# Fitting a nanobody to a bacterial Fe(2+)-trafficking protein

The surface this nanobody covers combines a proline-rich loop, helices bearing aromatic and aliphatic side chains, and a connecting loop that leads into an arginine-bearing stretch. It belongs to a probable Fe(2+)-trafficking protein from bacteria.

Target sequence: MSNKVICRKYKEELDGMDKPPFPGPKGEDLFKNVSQKAWDEWLEHQKMLINEGQLNLADRESRNWLNKQMELFLSGEDYAKPSGYRPSE

Starting nanobody: QVQLVESGGGSVQAGGSLRLSCAASGYTIINLDMAWFRQAPGKGDERVAVIYSLVGRTNYADSVKGRFTISQDNAKNTVYLQMNSLKPEDTALYYCASLNLYSDSDEYDNWGQGTQVTVSS

Structure prediction before any mutation:
């Protein structure tokens, strides 16, 4: 039987990742609840955010911001949509 | 959880070159920031090179710019440090380290055991 997860983003059973994407409780949570498909899509989105935003990856605030973007992107909620524009902030 | 194993250290004459390897297991390096540190006798740790694996960006300490190159091979889950034009002051124990890109800490959370580099004049 292939390893499947109920993907948090897509709300359906999809192929999971081979191993956690990083150590720690957050990595274990993603491993159990996020599909390889959703993770690969996030990695591509993250590259765009870093390159287009010219983020300084040595900067803690930039890394904190990326972490929040990851959570929004991978959630099953509107916050993770590519159109995460906030019209009335 | 991430295990890091360095290799490639040794003795070399000044002006020579060495290539260090850092093989990672348990997690893919593309999801981690990877760095090389060194500790010379009686001195603190110095971060000599960092690679942000997802985008391939690098940064170097001024003491090694132009001489050292950090690189990665994602298929082998391995990070390298090419050290050229070595000087006696480069003698140190060299460690690789990793940091979860999504951490809110500046402290690296996994360290290798280190590999010794000795540069004789």

All structures and outcomes here come from computer prediction, with nothing measured at the bench. Each step makes one swap in the current lead, the best design so far, and is compared with it. Numbering runs sequentially along each chain rather than following an antibody scheme.

## Step 1: R57K

Swapping arginine for lysine in the binder's CDR2 leaves the ranking about the same. R57 hydrogen-bonds to the target's N51 and the backbone of I50 and L55, whereas lysine only grazes I50 and L55. Those bonds appear dispensable, though contacts also shift elsewhere. The starting design remains the current lead.

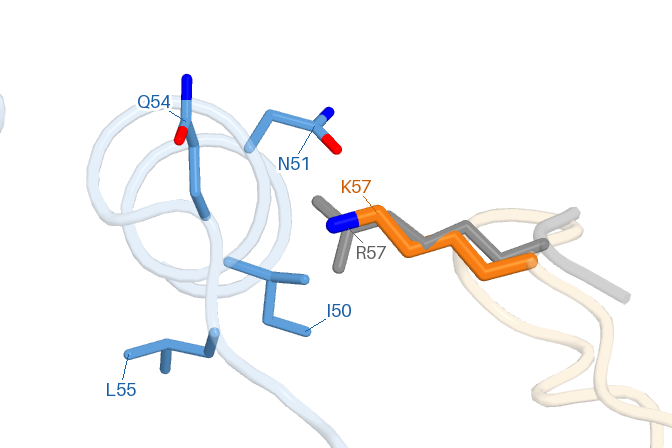
R57K beside target I50, N51 and L55, with the old side chain gray, the new one orange and target residues blue. Only one of the repeated predictions is pictured each time, with dashes for its possible hydrogen bonds; only those that persist from model to model count as bonds in the text.

## Step 2: Y52F

With phenylalanine replacing tyrosine in CDR2, the design ranks about level, and Y52 stays. Either ring rests against target L57. Since the two differ only by a hydroxyl, that group probably contributes little here.

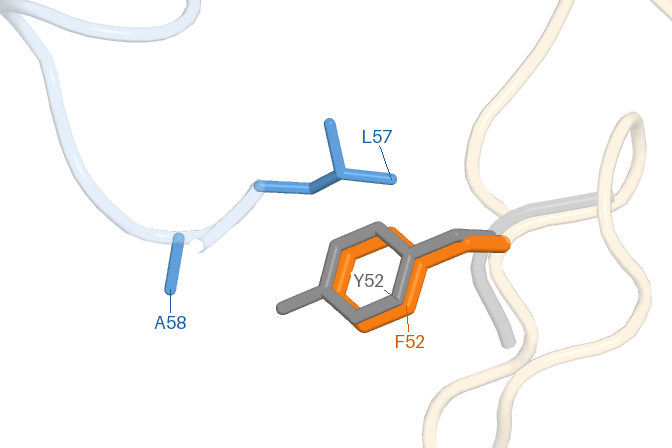
Y52F next to target L57 and A58.

## Step 3: T28Y

Tyrosine in place of threonine in CDR1 ranks better and joins the current lead. Threonine only brushes target K19 and P21, while tyrosine lies against D18 and K19 and hydrogen-bonds to D18. Its longer reach likely lets the binder use more of this target loop.

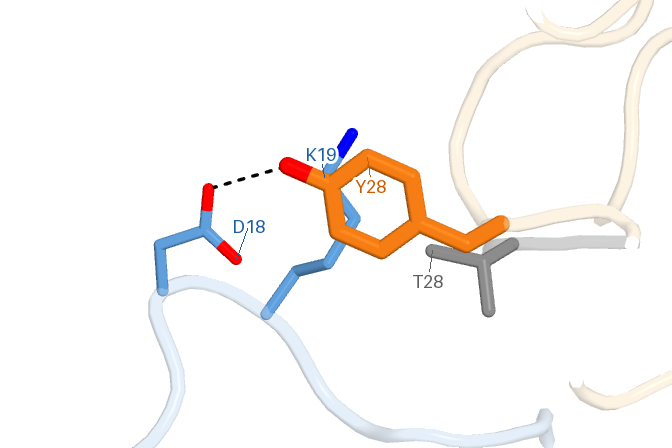
T28Y alongside target D18 and K19.

## Step 4: S105P

Changing serine to proline in CDR3 ranks better, so this swap is carried forward too. Serine makes only glancing contact with target R60 and R63; proline nestles against both, and against A58.

The surroundings adjust as well. Binder D33 gains a salt bridge to target R63, and the backbones of binder N100 and L101 gain hydrogen bonds to it, while binder D104 and D106 lose bonds to target R60. Proline's ring may both supply a packing surface and steady a useful loop shape.

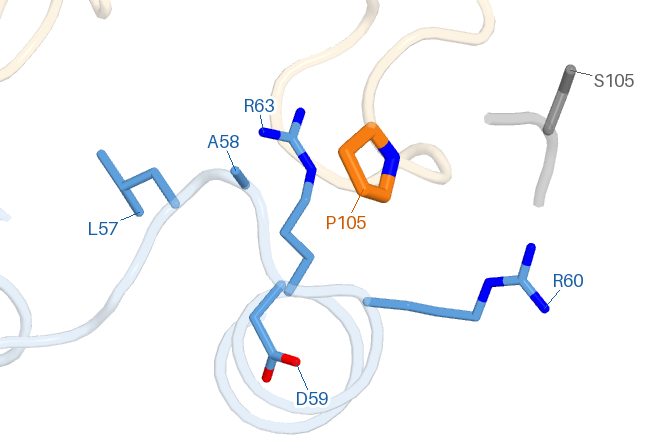
S105P near target A58, R60 and R63, with the old binder overlaid on the new pose.

## Step 5: S103I

Isoleucine at CDR3 position 103 ranks worse than serine. The serine's backbone hydrogen bond to target R63 disappears, and isoleucine merely skims target P23. Binder Y102 also loses its packing against target L66, as does P105 against A58, suggesting that the branched side chain unsettles the loop.

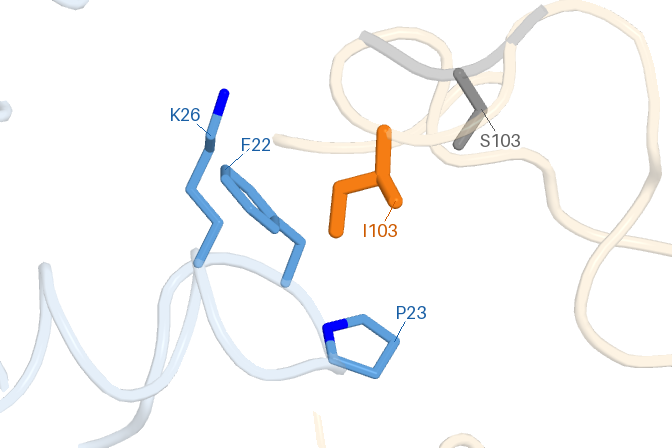
S103I near target F22, P23 and K26, with the old binder overlaid on the new pose.

## Step 6: Y52H

Putting histidine at CDR2 position 52 makes the design rank worse. It keeps tyrosine's contact with target L57 and adds I50, so the contacts alone do not explain the drop. A smaller, more polar ring may be a poorer partner for these greasy side chains.

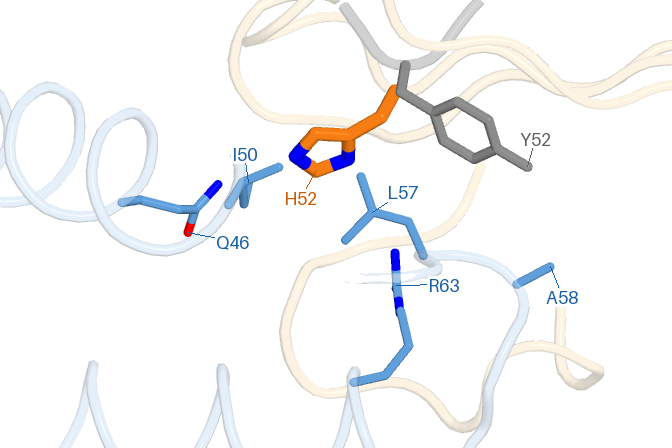
Y52H among target Q46, I50, L57 and R63.

## Step 7: N31S

Shortening asparagine to serine in CDR1 ranks worse. N31 sits against target P21 and W39, hydrogen-bonding to W39 and to the backbone of P21. Serine retains only the bond to P21, and is probably too short to engage loop and helix together.

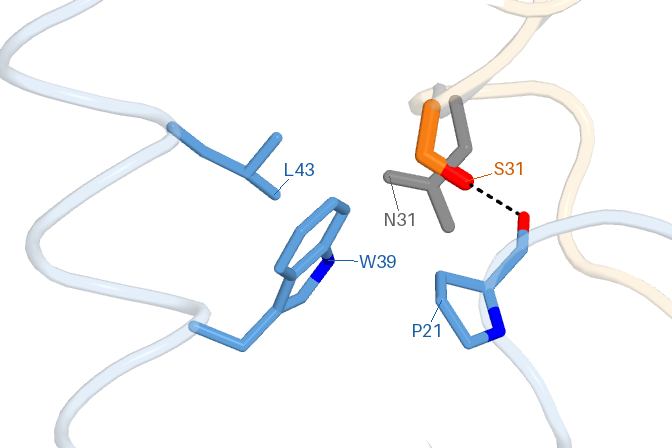
N31S beside target P21, W39 and L43.

## Step 8: P105K

The design ranks worse when lysine replaces the CDR3 proline. Lysine's backbone bonds to target R63, but proline's packing against A58, R60 and R63 is gone. So are the links from binder D33 and the N100 and L101 backbones to R63. Those arrived with proline, which supports the idea that it organizes its neighbors.

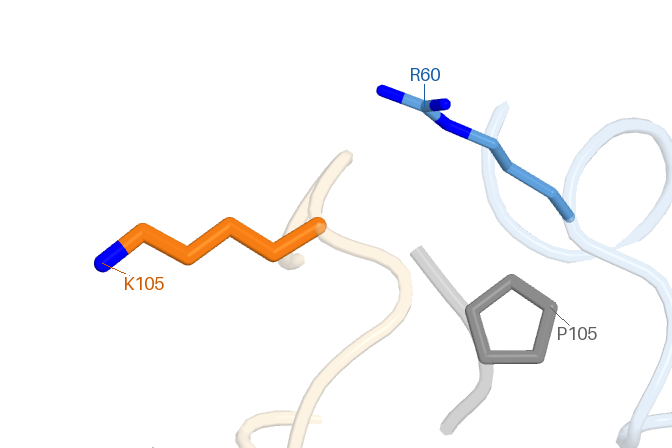
P105K near target R60, with the old binder superimposed on the new pose.

## Step 9: P105E

Glutamate at the same position also ranks worse. An acid might seem a natural partner for the target's arginines, yet it scarcely reaches R63, and binder D104 loses a salt bridge to target R60. With serine, lysine and glutamate all behind proline, shape seems to matter more here than charge.

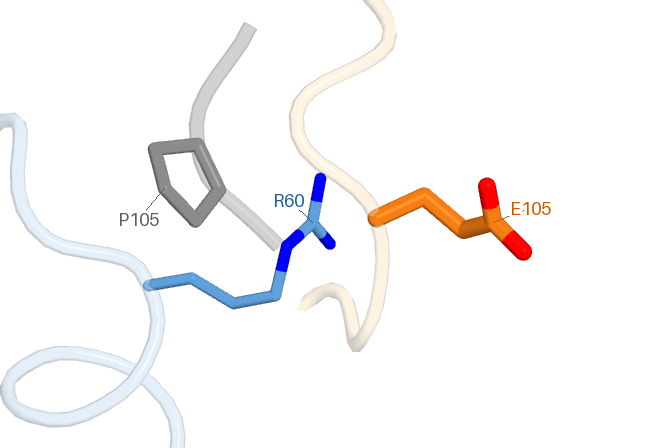
P105E near target R60, with the old binder superimposed on the new pose.

## Step 10: Y52N

Asparagine at CDR2 position 52 ranks worse than tyrosine. It still meets target L57, but CDR1 contacts rearrange: despite some gains, binder Y28 lets go of target D18, and N31 loses its bond to the P21 backbone. Taken together, the swaps at 52 suggest a preference for a large, mostly hydrophobic ring.

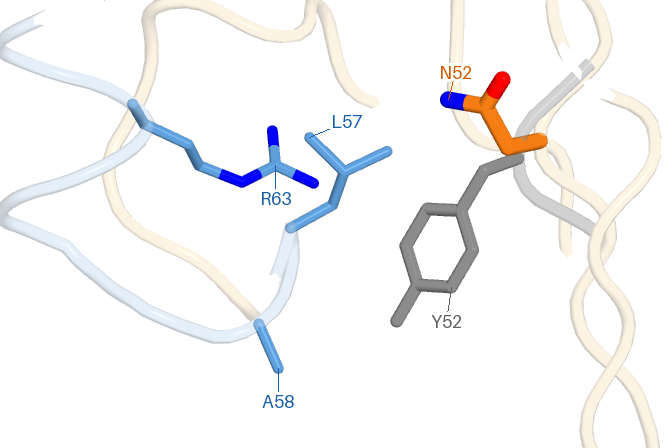
Y52N with target L57, A58 and R63.

## Step 11: R57Y

Trading the CDR2 arginine for tyrosine makes no real difference to the ranking, and R57 stays. In the current lead, arginine hydrogen-bonds to the backbone of target L55; tyrosine bonds to N51 instead. Given the similar result with lysine, this position looks tolerant.

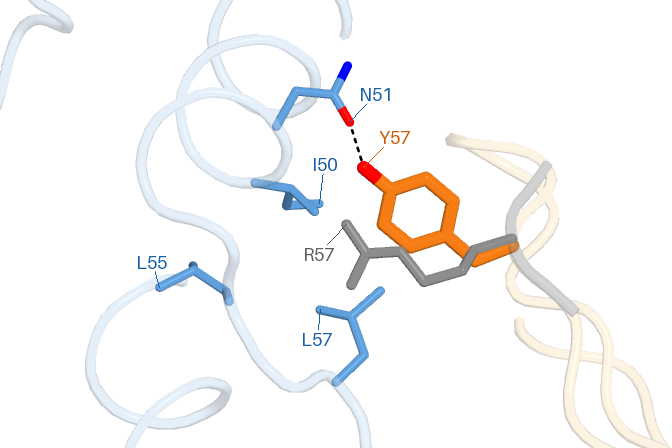
R57Y near target I50, N51, L55 and L57.

## Step 12: L32Y

Replacing leucine with tyrosine in CDR1 ranks worse. Leucine lightly touches target F22, and tyrosine extends that faint contact to P21 and P23 without settling against them. Meanwhile, binder Y102 loses its packing with target L66, and S103 its backbone bond to R63. The extra bulk may disturb CDR3.

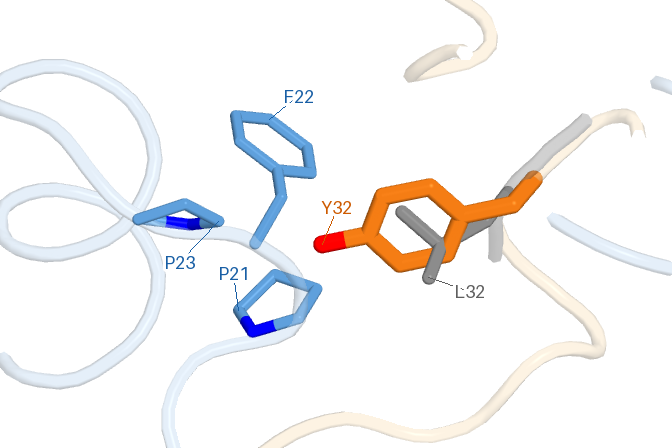
L32Y beside target P21, F22 and P23.

## Step 13: S53A

Alanine for serine in CDR2 ranks about the same and is not kept. Neither residue makes lasting contact with the target, which fits the lack of change.

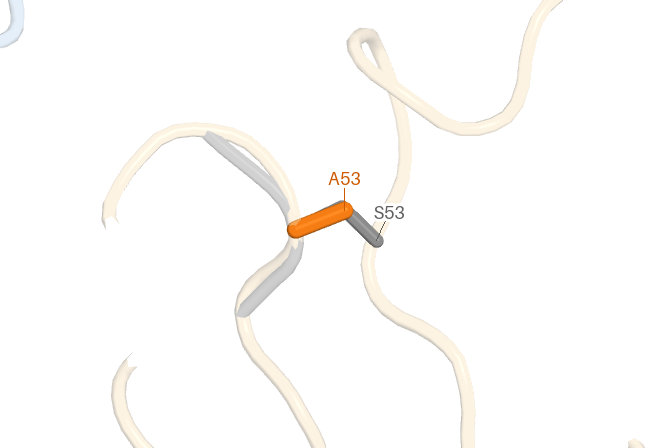
S53A, with no target residue near enough to draw.

## Step 14: D33Q

Glutamine in place of aspartate in CDR1 ranks better and becomes part of the current lead. The salt bridge to target R63 turns into a hydrogen bond, and binder L101 gains packing against target L66. A charge pair is not automatically the best option: the longer, neutral amide may meet R63 at a better angle, or cost less to pull out of water.

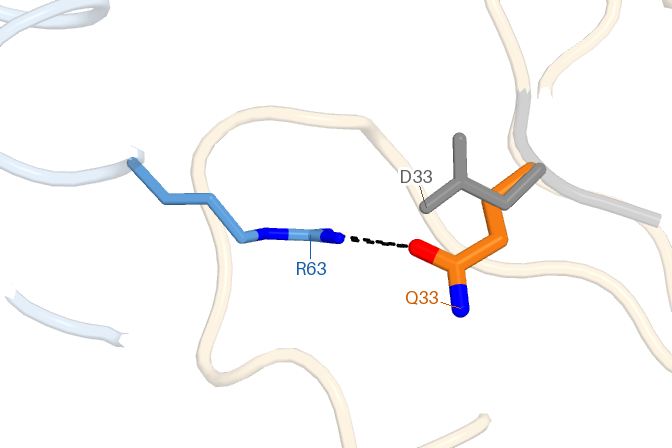
D33Q next to target R63.

## Step 15: Y102H

With histidine replacing tyrosine in CDR3, the design ranks worse. Y102 lies among target F22, W42, Q46, L66, N67 and M70, and hydrogen-bonds to W42 and Q46. Histidine keeps much of this but loses the bond to W42 and the packing against Q46. The site seems to suit tyrosine's full length, a hydrophobic ring with a polar tip.

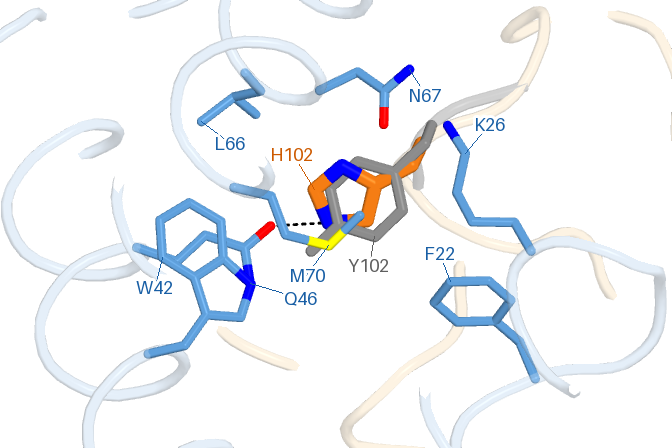
Y102H among target F22, W42, Q46, L66, N67 and M70.

## Step 16: N31W

Tryptophan at CDR1 position 31 ranks far worse. It presses against target P21 and L43, but gives up asparagine's bond to the P21 backbone and its hold on W39. Binder L54 also loses packing with target L43, and L101 with L66. Bulk appears a poor substitute for well-placed hydrogen bonds here.

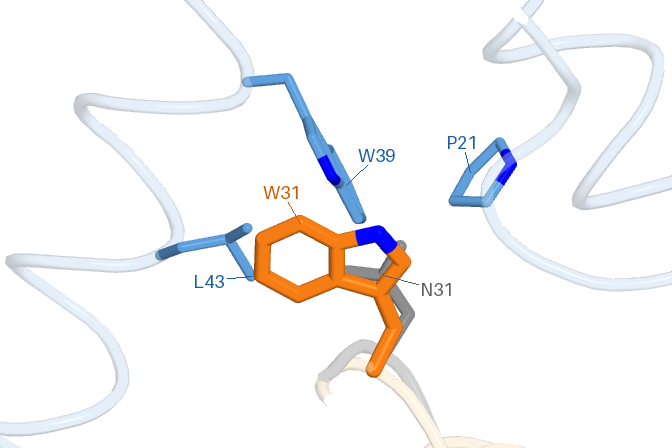
N31W beside target P21, W39 and L43.

## Step 17: Q33L

The design ranks far worse when leucine replaces the CDR1 glutamine. Leucine's side chain cannot hydrogen-bond to target R63 and only grazes L57. Packing between binder L101 and target L66 is lost, as is that between P105 and A58. Position 33 probably needs a polar group to offer the arginine.

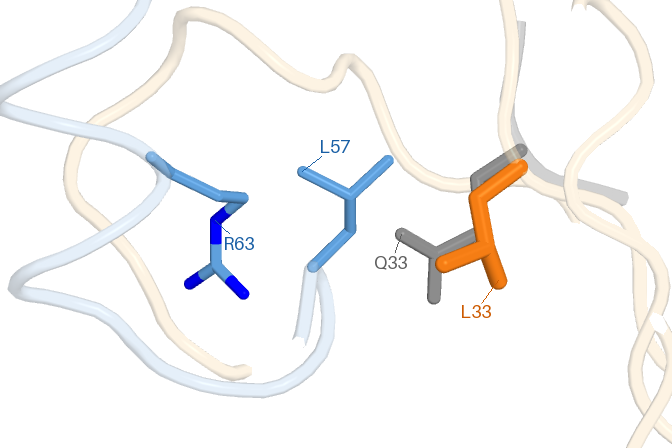
Q33L with target L57 and R63.

## Step 18: N31D

Aspartate at CDR1 position 31 ranks far worse than asparagine. It lies against target W39 and L43 and bonds to Q46, but the hydrogen bonds to P21 and W39 vanish. Nearby, binder Y28 exchanges its original D18 contacts for bonds to the target's backbone. Aspartate matches asparagine in size, so the likely trouble is chemical: it adds a charge and lacks the amide hydrogens that a backbone carbonyl accepts.

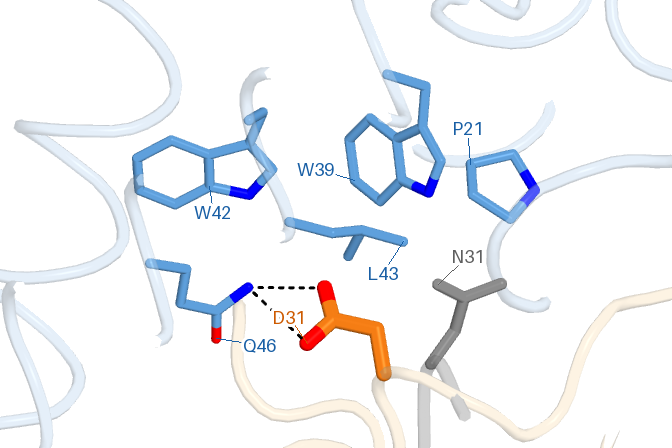
N31D among target P21, W39, L43 and Q46.

## The final design: T28Y, D33Q and S105P

The best design overall carries T28Y, D33Q and S105P. It ranks far better than the starting nanobody, and its interface is predicted with confidence, although whether it really binds is unknown.

Final sequence: QVQLVESGGGSVQAGGSLRLSCAASGYYIINLQMAWFRQAPGKGDERVAVIYSLVGRTNYADSVKGRFTISQDNAKNTVYLQMNSLKPEDTALYYCASLNLYSDPDEYDNWGQGTQVTVSS

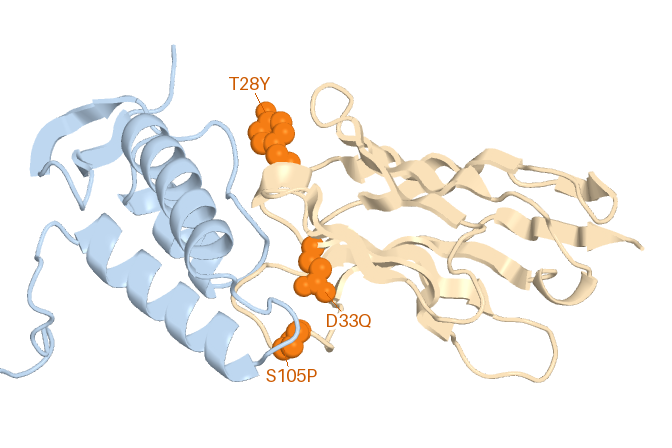
The whole final complex, with the target pale blue, the binder pale orange and the changed side chains as orange spheres.

## What this target wants from a binder

Along the target's proline-rich loop, the predictions favor a tyrosine at binder position 28 that reaches D18 and K19, and an asparagine at 31 that bridges P21 and W39. Against the helices, they favor tyrosine at binder position 102, bonded to target W42 and Q46.

Around target R63, the preferred binder residues are a neutral, polar glutamine at 33 and a proline at 105, with the CDR3 backbone supplying further hydrogen bonds. Target L57 is best matched by tyrosine or phenylalanine at 52. Binder positions 53 and 57 tolerate the swaps tried.

The predictions argue against shrinking, enlarging or acidifying binder residue 31, placing leucine at 33, or using smaller polar side chains at 52 and 102. They also disfavor added bulk at 32 and 103, and charged replacements for proline at 105, even where the target's arginines seem to invite an acid.